# Side-chain changes in a minibinder against human mucin-6

Target, a segment of human mucin-6 (MUC6): GHCSLEGGSFVTTFDARPYRFHGTCTYILLQSPQLPEDGALMAVYDKSGVSHSETSLVAVVYLSRQDKIVISQDEVVTNNGEAKWLPYKTRNITVFRQTSTHLQMATSFGLELVVQLRPIFQAYVTVGPQFRGQTRGLCGNFNGDTTDDFTTSMGIAEGTASLFVDSWRAGNCPAALERETDPCS

Starting design, an 89-residue helical minibinder: DTLRKLARVLYWLATVLAWLAERAFEAGNFEEAFELAEYAGKLIEYAIRLAAEAIKEGDTDPETEELLKEAEKLAKEVERFIAKVAEEL

Modelled complex:
């Protein structure tokens, strides 16, 4: 399964459902019982300098009871808050520079994250087949059906991206701005 | 500026940890809530120190002062939350 975060605020789910949103918050991308130690993958979005209403991805965060990893354009930060030189390795996770412009987080539990640092900060999430039907968050539920990919944290399938995205906020943040009808404005 | 950028990353991590601590408290997992909140507090304190040091070293970017204010506000909120959780232990 593949989920992508591109072009500032475009998302394509594991079931290939595309959508766009604008928000300044941390959002849950992926939760699953297949992630050890209550693991979750999260995305941080912040205002971009292009327009007053546009936002873009600025960091990806992996959290579990054992691992706290933040990947941003300039820093990889771990459990104790220290910036780490790459490669960085724990028992189950390795973060390394894949190319001059891309970092990769590889895991033993079927999650792989590739982050493009330049020219635009983008993220690509890959999960193994054991995750099928067992994911929740902005990357959708990975059940082969795009009609219920906008399932909220309450388990309600929504028809609009904004209600879905707002339900996955991880913090006290303003509601996301909906841009479903005009992605160029 | 390296100090401001590291402080911002620590702030983001701390906000997520504080949010998780609140979820654990709501679920009745008070030991977990306490641990997450204390860790968030330590990261916030470090972020405050880095942001303040960046200003002392001559960082004039208004984002750095805004970050310091946001981090100080979050630190107070986390302190209050830790005290609340401790009453349940």

The site is a stretch of β-strands bordered by loops, with the binder's first helix lying across it. Binder Val9, Trp12, Leu13 and Val16 cover largely nonpolar strand residues, including target Met42, Val44, Val58, Leu63 and Val70. At one end binder Lys5 pairs with target Asp74, and at the other binder Trp19 meets target Ala170 and Gly171.

Every structure and every effect on binding described here is computed, not measured. Each variant is compared with the incumbent, the best design so far, and residues belong to the binder unless marked as the target's.

## 1. Val9Ile and Tyr46Glu

Val9Ile with Tyr46Glu leaves predicted binding about the same. In helix 1, isoleucine's extra carbon extends the contact from target Val70 to target Ser72 and Val76. In helix 2, Tyr46 only grazes target Gly81, and glutamate finds no lasting partner. The wider contact brings no net gain, so the starting design remains the incumbent.

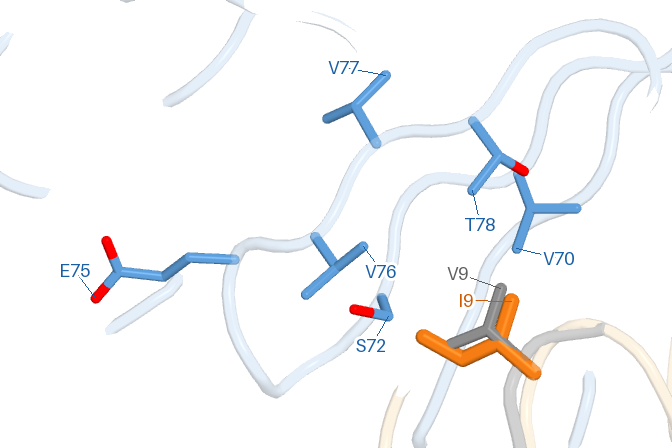
Val9Ile, with the old side chain gray, the new one orange, and target residues including Val70, Ser72 and Val76 blue. Only one of the repeated predictions is pictured each time, with dashes for its possible hydrogen bonds; the text follows the consensus of the predictions, so the two can differ.

## 2. Val9Ile, Thr15Val and Tyr46Glu

Val9Ile, Thr15Val and Tyr46Glu together come out ahead in the prediction. Ile9 now also reaches target Thr78, while Leu13 loses target Val70. Only Thr15Val separates this variant from the previous one, so it appears to tip the balance. Thr15 has no stable contact and valine merely brushes target Gly171, though replacing a hydroxyl with a methyl may suit the edge of a nonpolar interface. All three changes are carried forward.

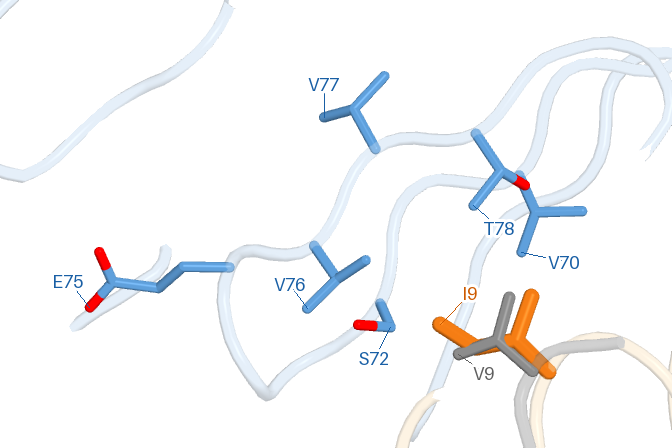
Val9Ile beside target Val70, Ser72, Val76 and Thr78.

## 3. Ala18Met, Leu20Glu and Glu35Arg

With Ala18Met, Leu20Glu and Glu35Arg, predicted binding is weaker. Positions 18 and 35 have no persistent target contact before or after. Glu20 sits more closely against target Leu63 than leucine does, and Val16 loses that residue, although Trp19 gains a hydrogen bond to the backbone of target Arg169. A carboxylate on a nonpolar surface could be costly, but no single change can be blamed. None is kept.

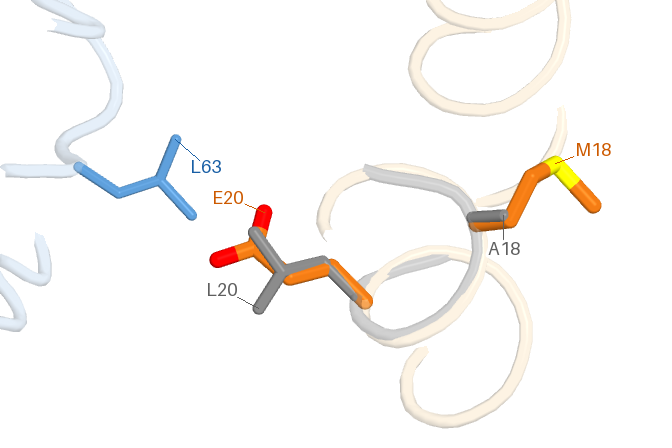
Leu20Glu and Ala18Met, shown with target Leu63.

## 4. Ile9Val and Glu35Arg

Ile9Val plus Glu35Arg is predicted to destabilize the complex severely. Valine keeps target Val70 and Thr78 but gives up target Ser72 and Val76, while Leu13 trades target Lys68 for Val70. Arg35 comes just within reach of target Arg65, where Glu35 has no regular partner. Repulsion between the arginines is a plausible cost, though it is not tested alone. The incumbent stands.

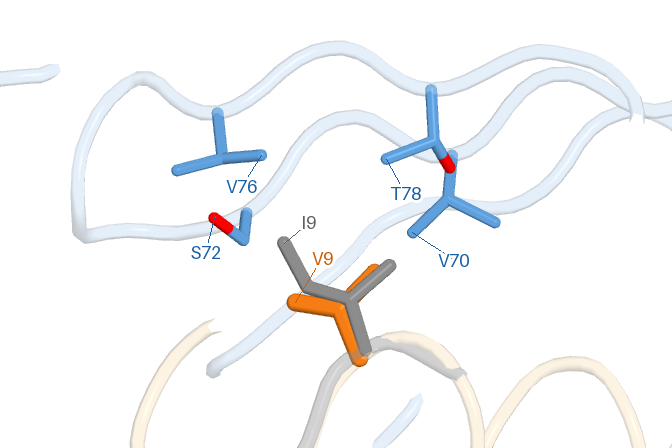
Ile9Val against target Val70, Ser72, Val76 and Thr78.

## 5. Ile9Val and Ala52Glu

The variant with Ile9Val and Ala52Glu is expected to be a much stronger binder. This time valine holds target Val70, Val76 and Thr78, losing only target Ser72. Position 52, in helix 2, makes no sustained target contact as either residue, so the contacts do not explain the gain. Ile9Val has now accompanied opposite outcomes, a warning against judging one change from a pair. Both changes enter the incumbent.

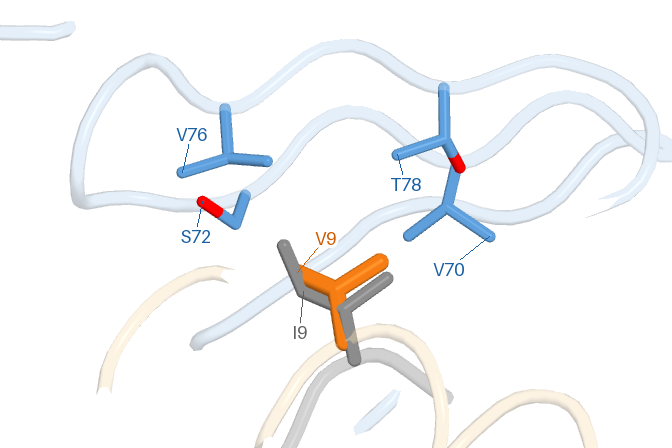
Ile9Val among target Val70, Ser72, Val76 and Thr78.

## 6. Trp19Asn

Trp19Asn is predicted to diminish binding sharply. The indole rests against target Ala170 and Gly171, whereas asparagine meets target Ala170 and Cys173, and the binder shifts. Trp12 loses target Val44 and Ala59, and Val16 loses target Met42. New contacts, including a hydrogen bond from Tyr11 to target Arg179, do not compensate. The broad ring probably helps seat the whole helix, and Trp19 stays.

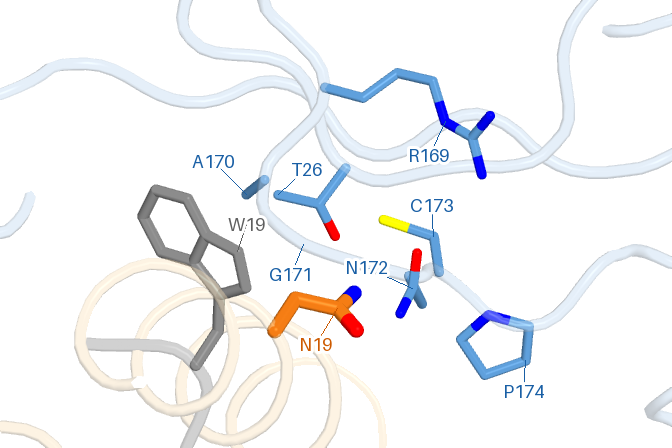
Trp19Asn with target Thr26 and the target segment from Arg169 to Pro174.

## 7. Glu46Tyr

Glu46Tyr comes out far behind in the prediction. Unlike glutamate, the restored tyrosine engages the target, hydrogen-bonding to its Glu75 and lying against its Val77, but the binder docks differently. Tyrosine may favor a poorer arrangement overall. That seems to depend on the surrounding sequence, since removing it alongside Val9Ile makes little difference in variant 1. Glu46 is retained.

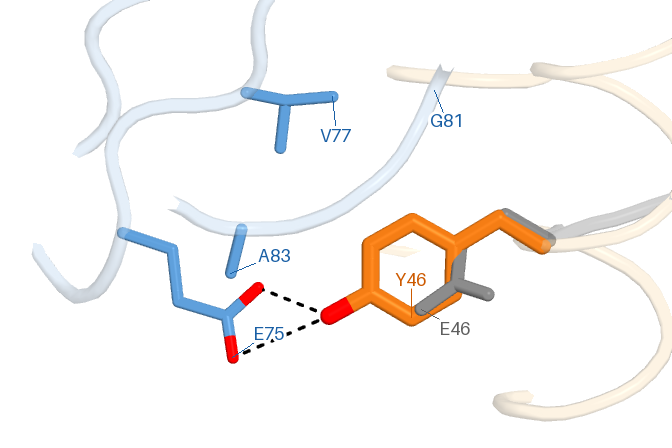
Glu46Tyr near target Glu75, Val77 and Gly81, with the old binder superimposed on the new pose.

## 8. Leu6Ile

Predicted binding is weaker with Leu6Ile. Early in helix 1, leucine lightly contacts target Val76, Thr78 and Ala83; isoleucine keeps only target Val76. Branching closer to the backbone may fit this patch less well, and it is generally less favorable in a helix. The incumbent keeps leucine.

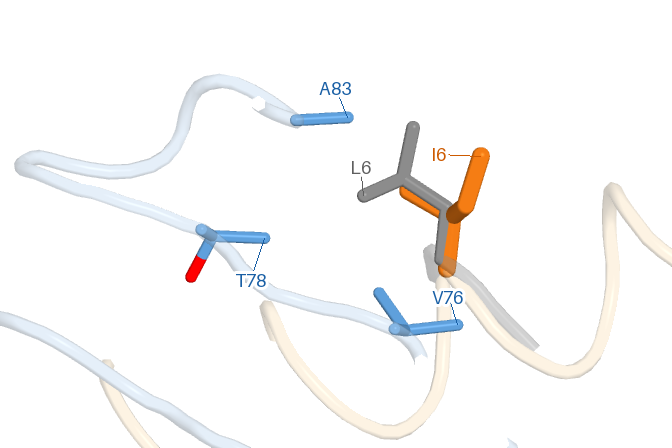
Leu6Ile beside target Val76, Thr78 and Ala83.

## 9. Tyr39Glu and Glu70Lys

Tyr39Glu with Glu70Lys is predicted to boost binding slightly. From helix 2, Tyr39 leans on target Lys68 and Asn80, hydrogen-bonding to the latter. Glutamate gives up target Asn80 but stays against target Lys68 and forms a salt bridge with it. Position 70, in helix 3, has no consistent contact either way, while Glu22 gains a hydrogen bond to target Asn172. The new polar pairings may narrowly outweigh the old, though neither change is isolated. Both are carried forward.

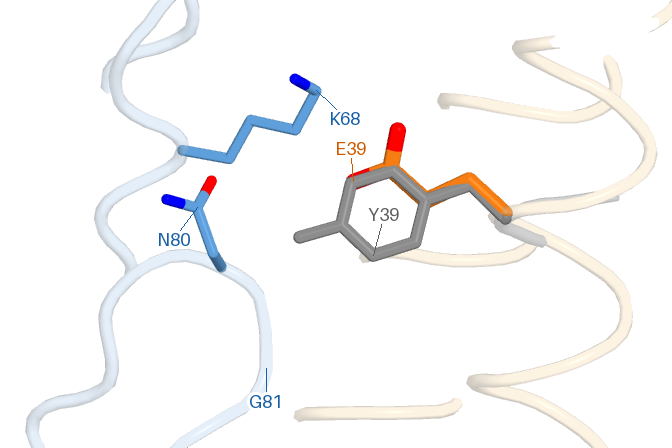
Tyr39Glu with target Lys68, Asn80 and Gly81.

## 10. Asp1Ser, Leu20Glu and Glu46Arg

Asp1Ser, Leu20Glu and Glu46Arg come out about level with the incumbent in the prediction. Position 1 stays unengaged, and Glu20 draws closer to target Leu63. Arg46 adds a salt bridge to target Glu82 and a hydrogen bond to the backbone of target Gly81. However, the Glu39 salt bridge and Glu22 hydrogen bond disappear, so gains and losses may cancel. The changes are dropped.

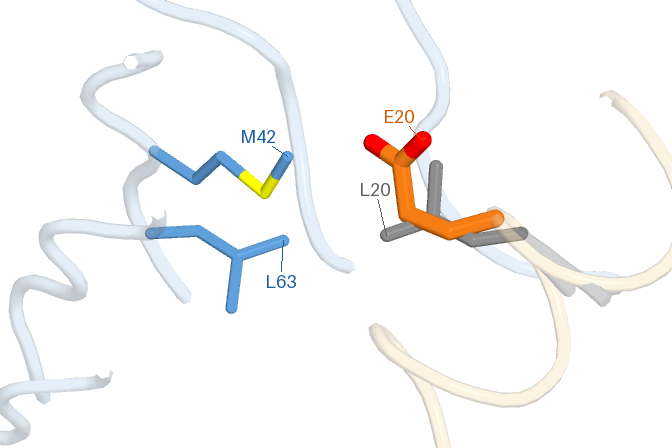
Leu20Glu near target Met42 and Leu63.

## 11. Leu6Ile and Glu46Arg

Combining Leu6Ile and Glu46Arg makes no appreciable difference to predicted binding. Ile6 loses the light contact with target Thr78. Arg46 again bonds to the backbone of target Gly81, and Trp19 reaches target Arg169, but Glu22 releases target Asn172. Since Leu6Ile alone is unfavorable in an earlier background, arginine may be offsetting it. Neither is kept.

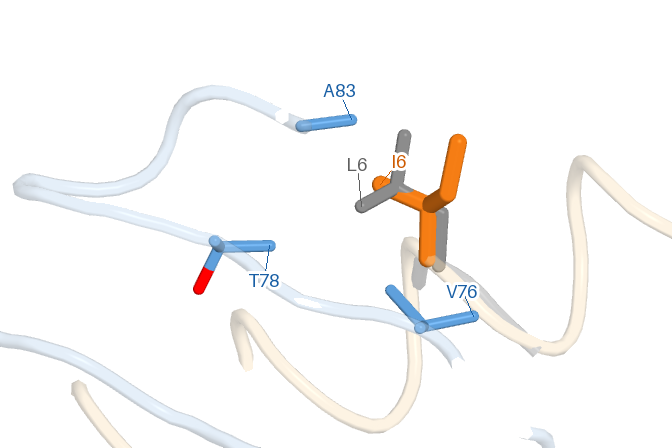
Leu6Ile facing target Val76, Thr78 and Ala83.

## 12. Arg8Lys and Arg49Lys

With Arg8Lys and Arg49Lys, the complex is predicted to be about as stable as before. Lysine at position 8 preserves the salt bridge to target Asp74, suggesting that positive charge matters more here than arginine's shape. Neither residue at position 49 holds a target contact. The incumbent is unchanged.

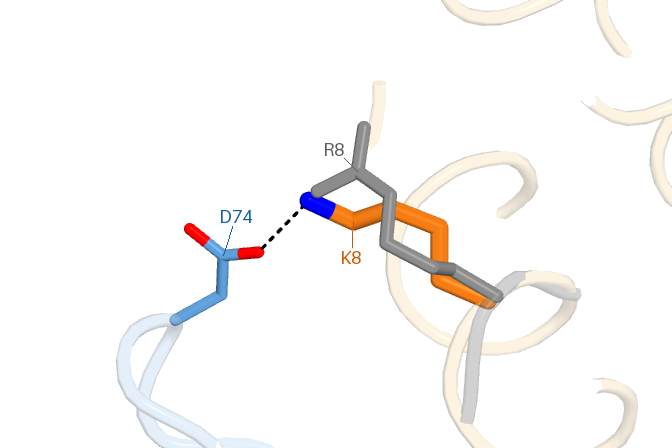
Arg8Lys opposite target Asp74.

## 13. Leu6Phe

Leu6Phe is expected to give a weaker binder. The ring presses against target Thr78 and Gly81, replacing leucine's glancing contacts with target Val76, Thr78 and Ala83. Firmer contact is not necessarily a better fit: taken with Leu6Ile, this suggests a preference for leucine's particular size and shape. Leu6 stays.

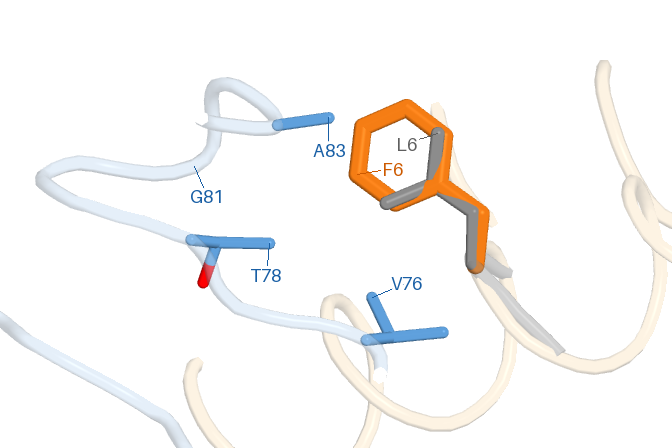
Leu6Phe with target Val76, Thr78, Gly81 and Ala83.

## 14. Leu20Glu and Glu46Arg

Leu20Glu with Glu46Arg leaves predicted binding essentially unchanged. Glu20 skims target Met42 as well as Leu63. Arg46 again links to target Gly81 and Glu82, perhaps offset by the loss of Glu22's bond to target Asn172. As in variant 10, glutamate is tolerated at position 20 in this company, so it need not be the culprit in variant 3. Neither change is adopted.

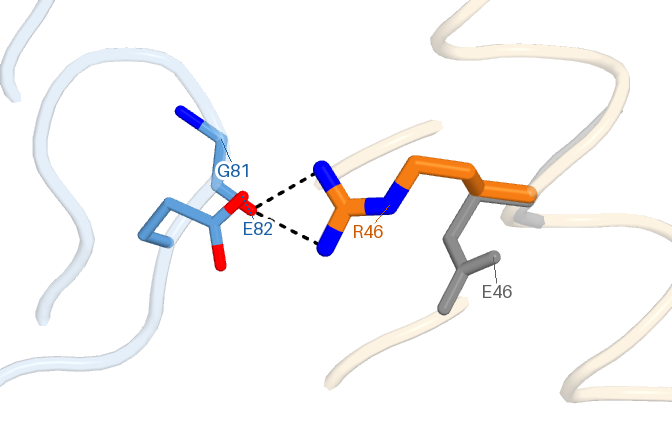
Glu46Arg beside target Gly81 and Glu82.

## The resulting design and what the target wants

The best design overall is variant 9: DTLRKLARVLYWLAVVLAWLAERAFEAGNFEEAFELAEEAGKLIEEAIRLAEEAIKEGDTDPETEELLKKAEKLAKEVERFIAKVAEEL

It carries Thr15Val, Tyr39Glu, Tyr46Glu, Ala52Glu and Glu70Lys, with position 9 back at valine. Its predicted binding is much stronger than the starting design's, and its interface is modelled with confidence.

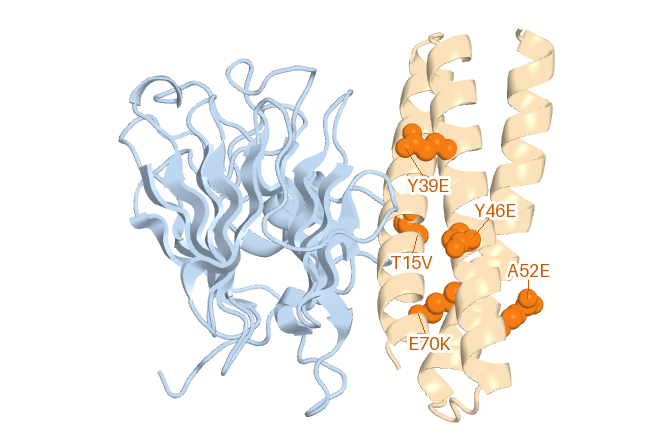
The final complex, with the target pale blue, the binder pale orange and side chains that differ from the start as orange spheres.

The predictions favor a nonpolar face on helix 1: Val9 on target Val70, Val76 and Thr78; Trp12 on target Val44, Val58 and Ala59; and Val16 on target Thr26, Met42 and Leu63. Leucines 10, 13 and 17 complete that face, though they, Trp12 and Val16 are never varied. Single changes support a large ring at position 19, against target Ala170 and Gly171, and leucine at position 6.

Around this core, the predictions favor complementary charges: arginine or lysine at position 8 for target Asp74 and, more tentatively, glutamate at 39 for target Lys68. Valine appears helpful at 15, while Glu52 accompanies a large gain without a contact to explain it.

The changes to avoid are asparagine at 19, a return to tyrosine at 46, and isoleucine or phenylalanine alone at 6. Arginine at 35 is suspect, though never isolated. Added contacts are no guarantee of stronger predicted binding, especially when the binder shifts or existing contacts are lost.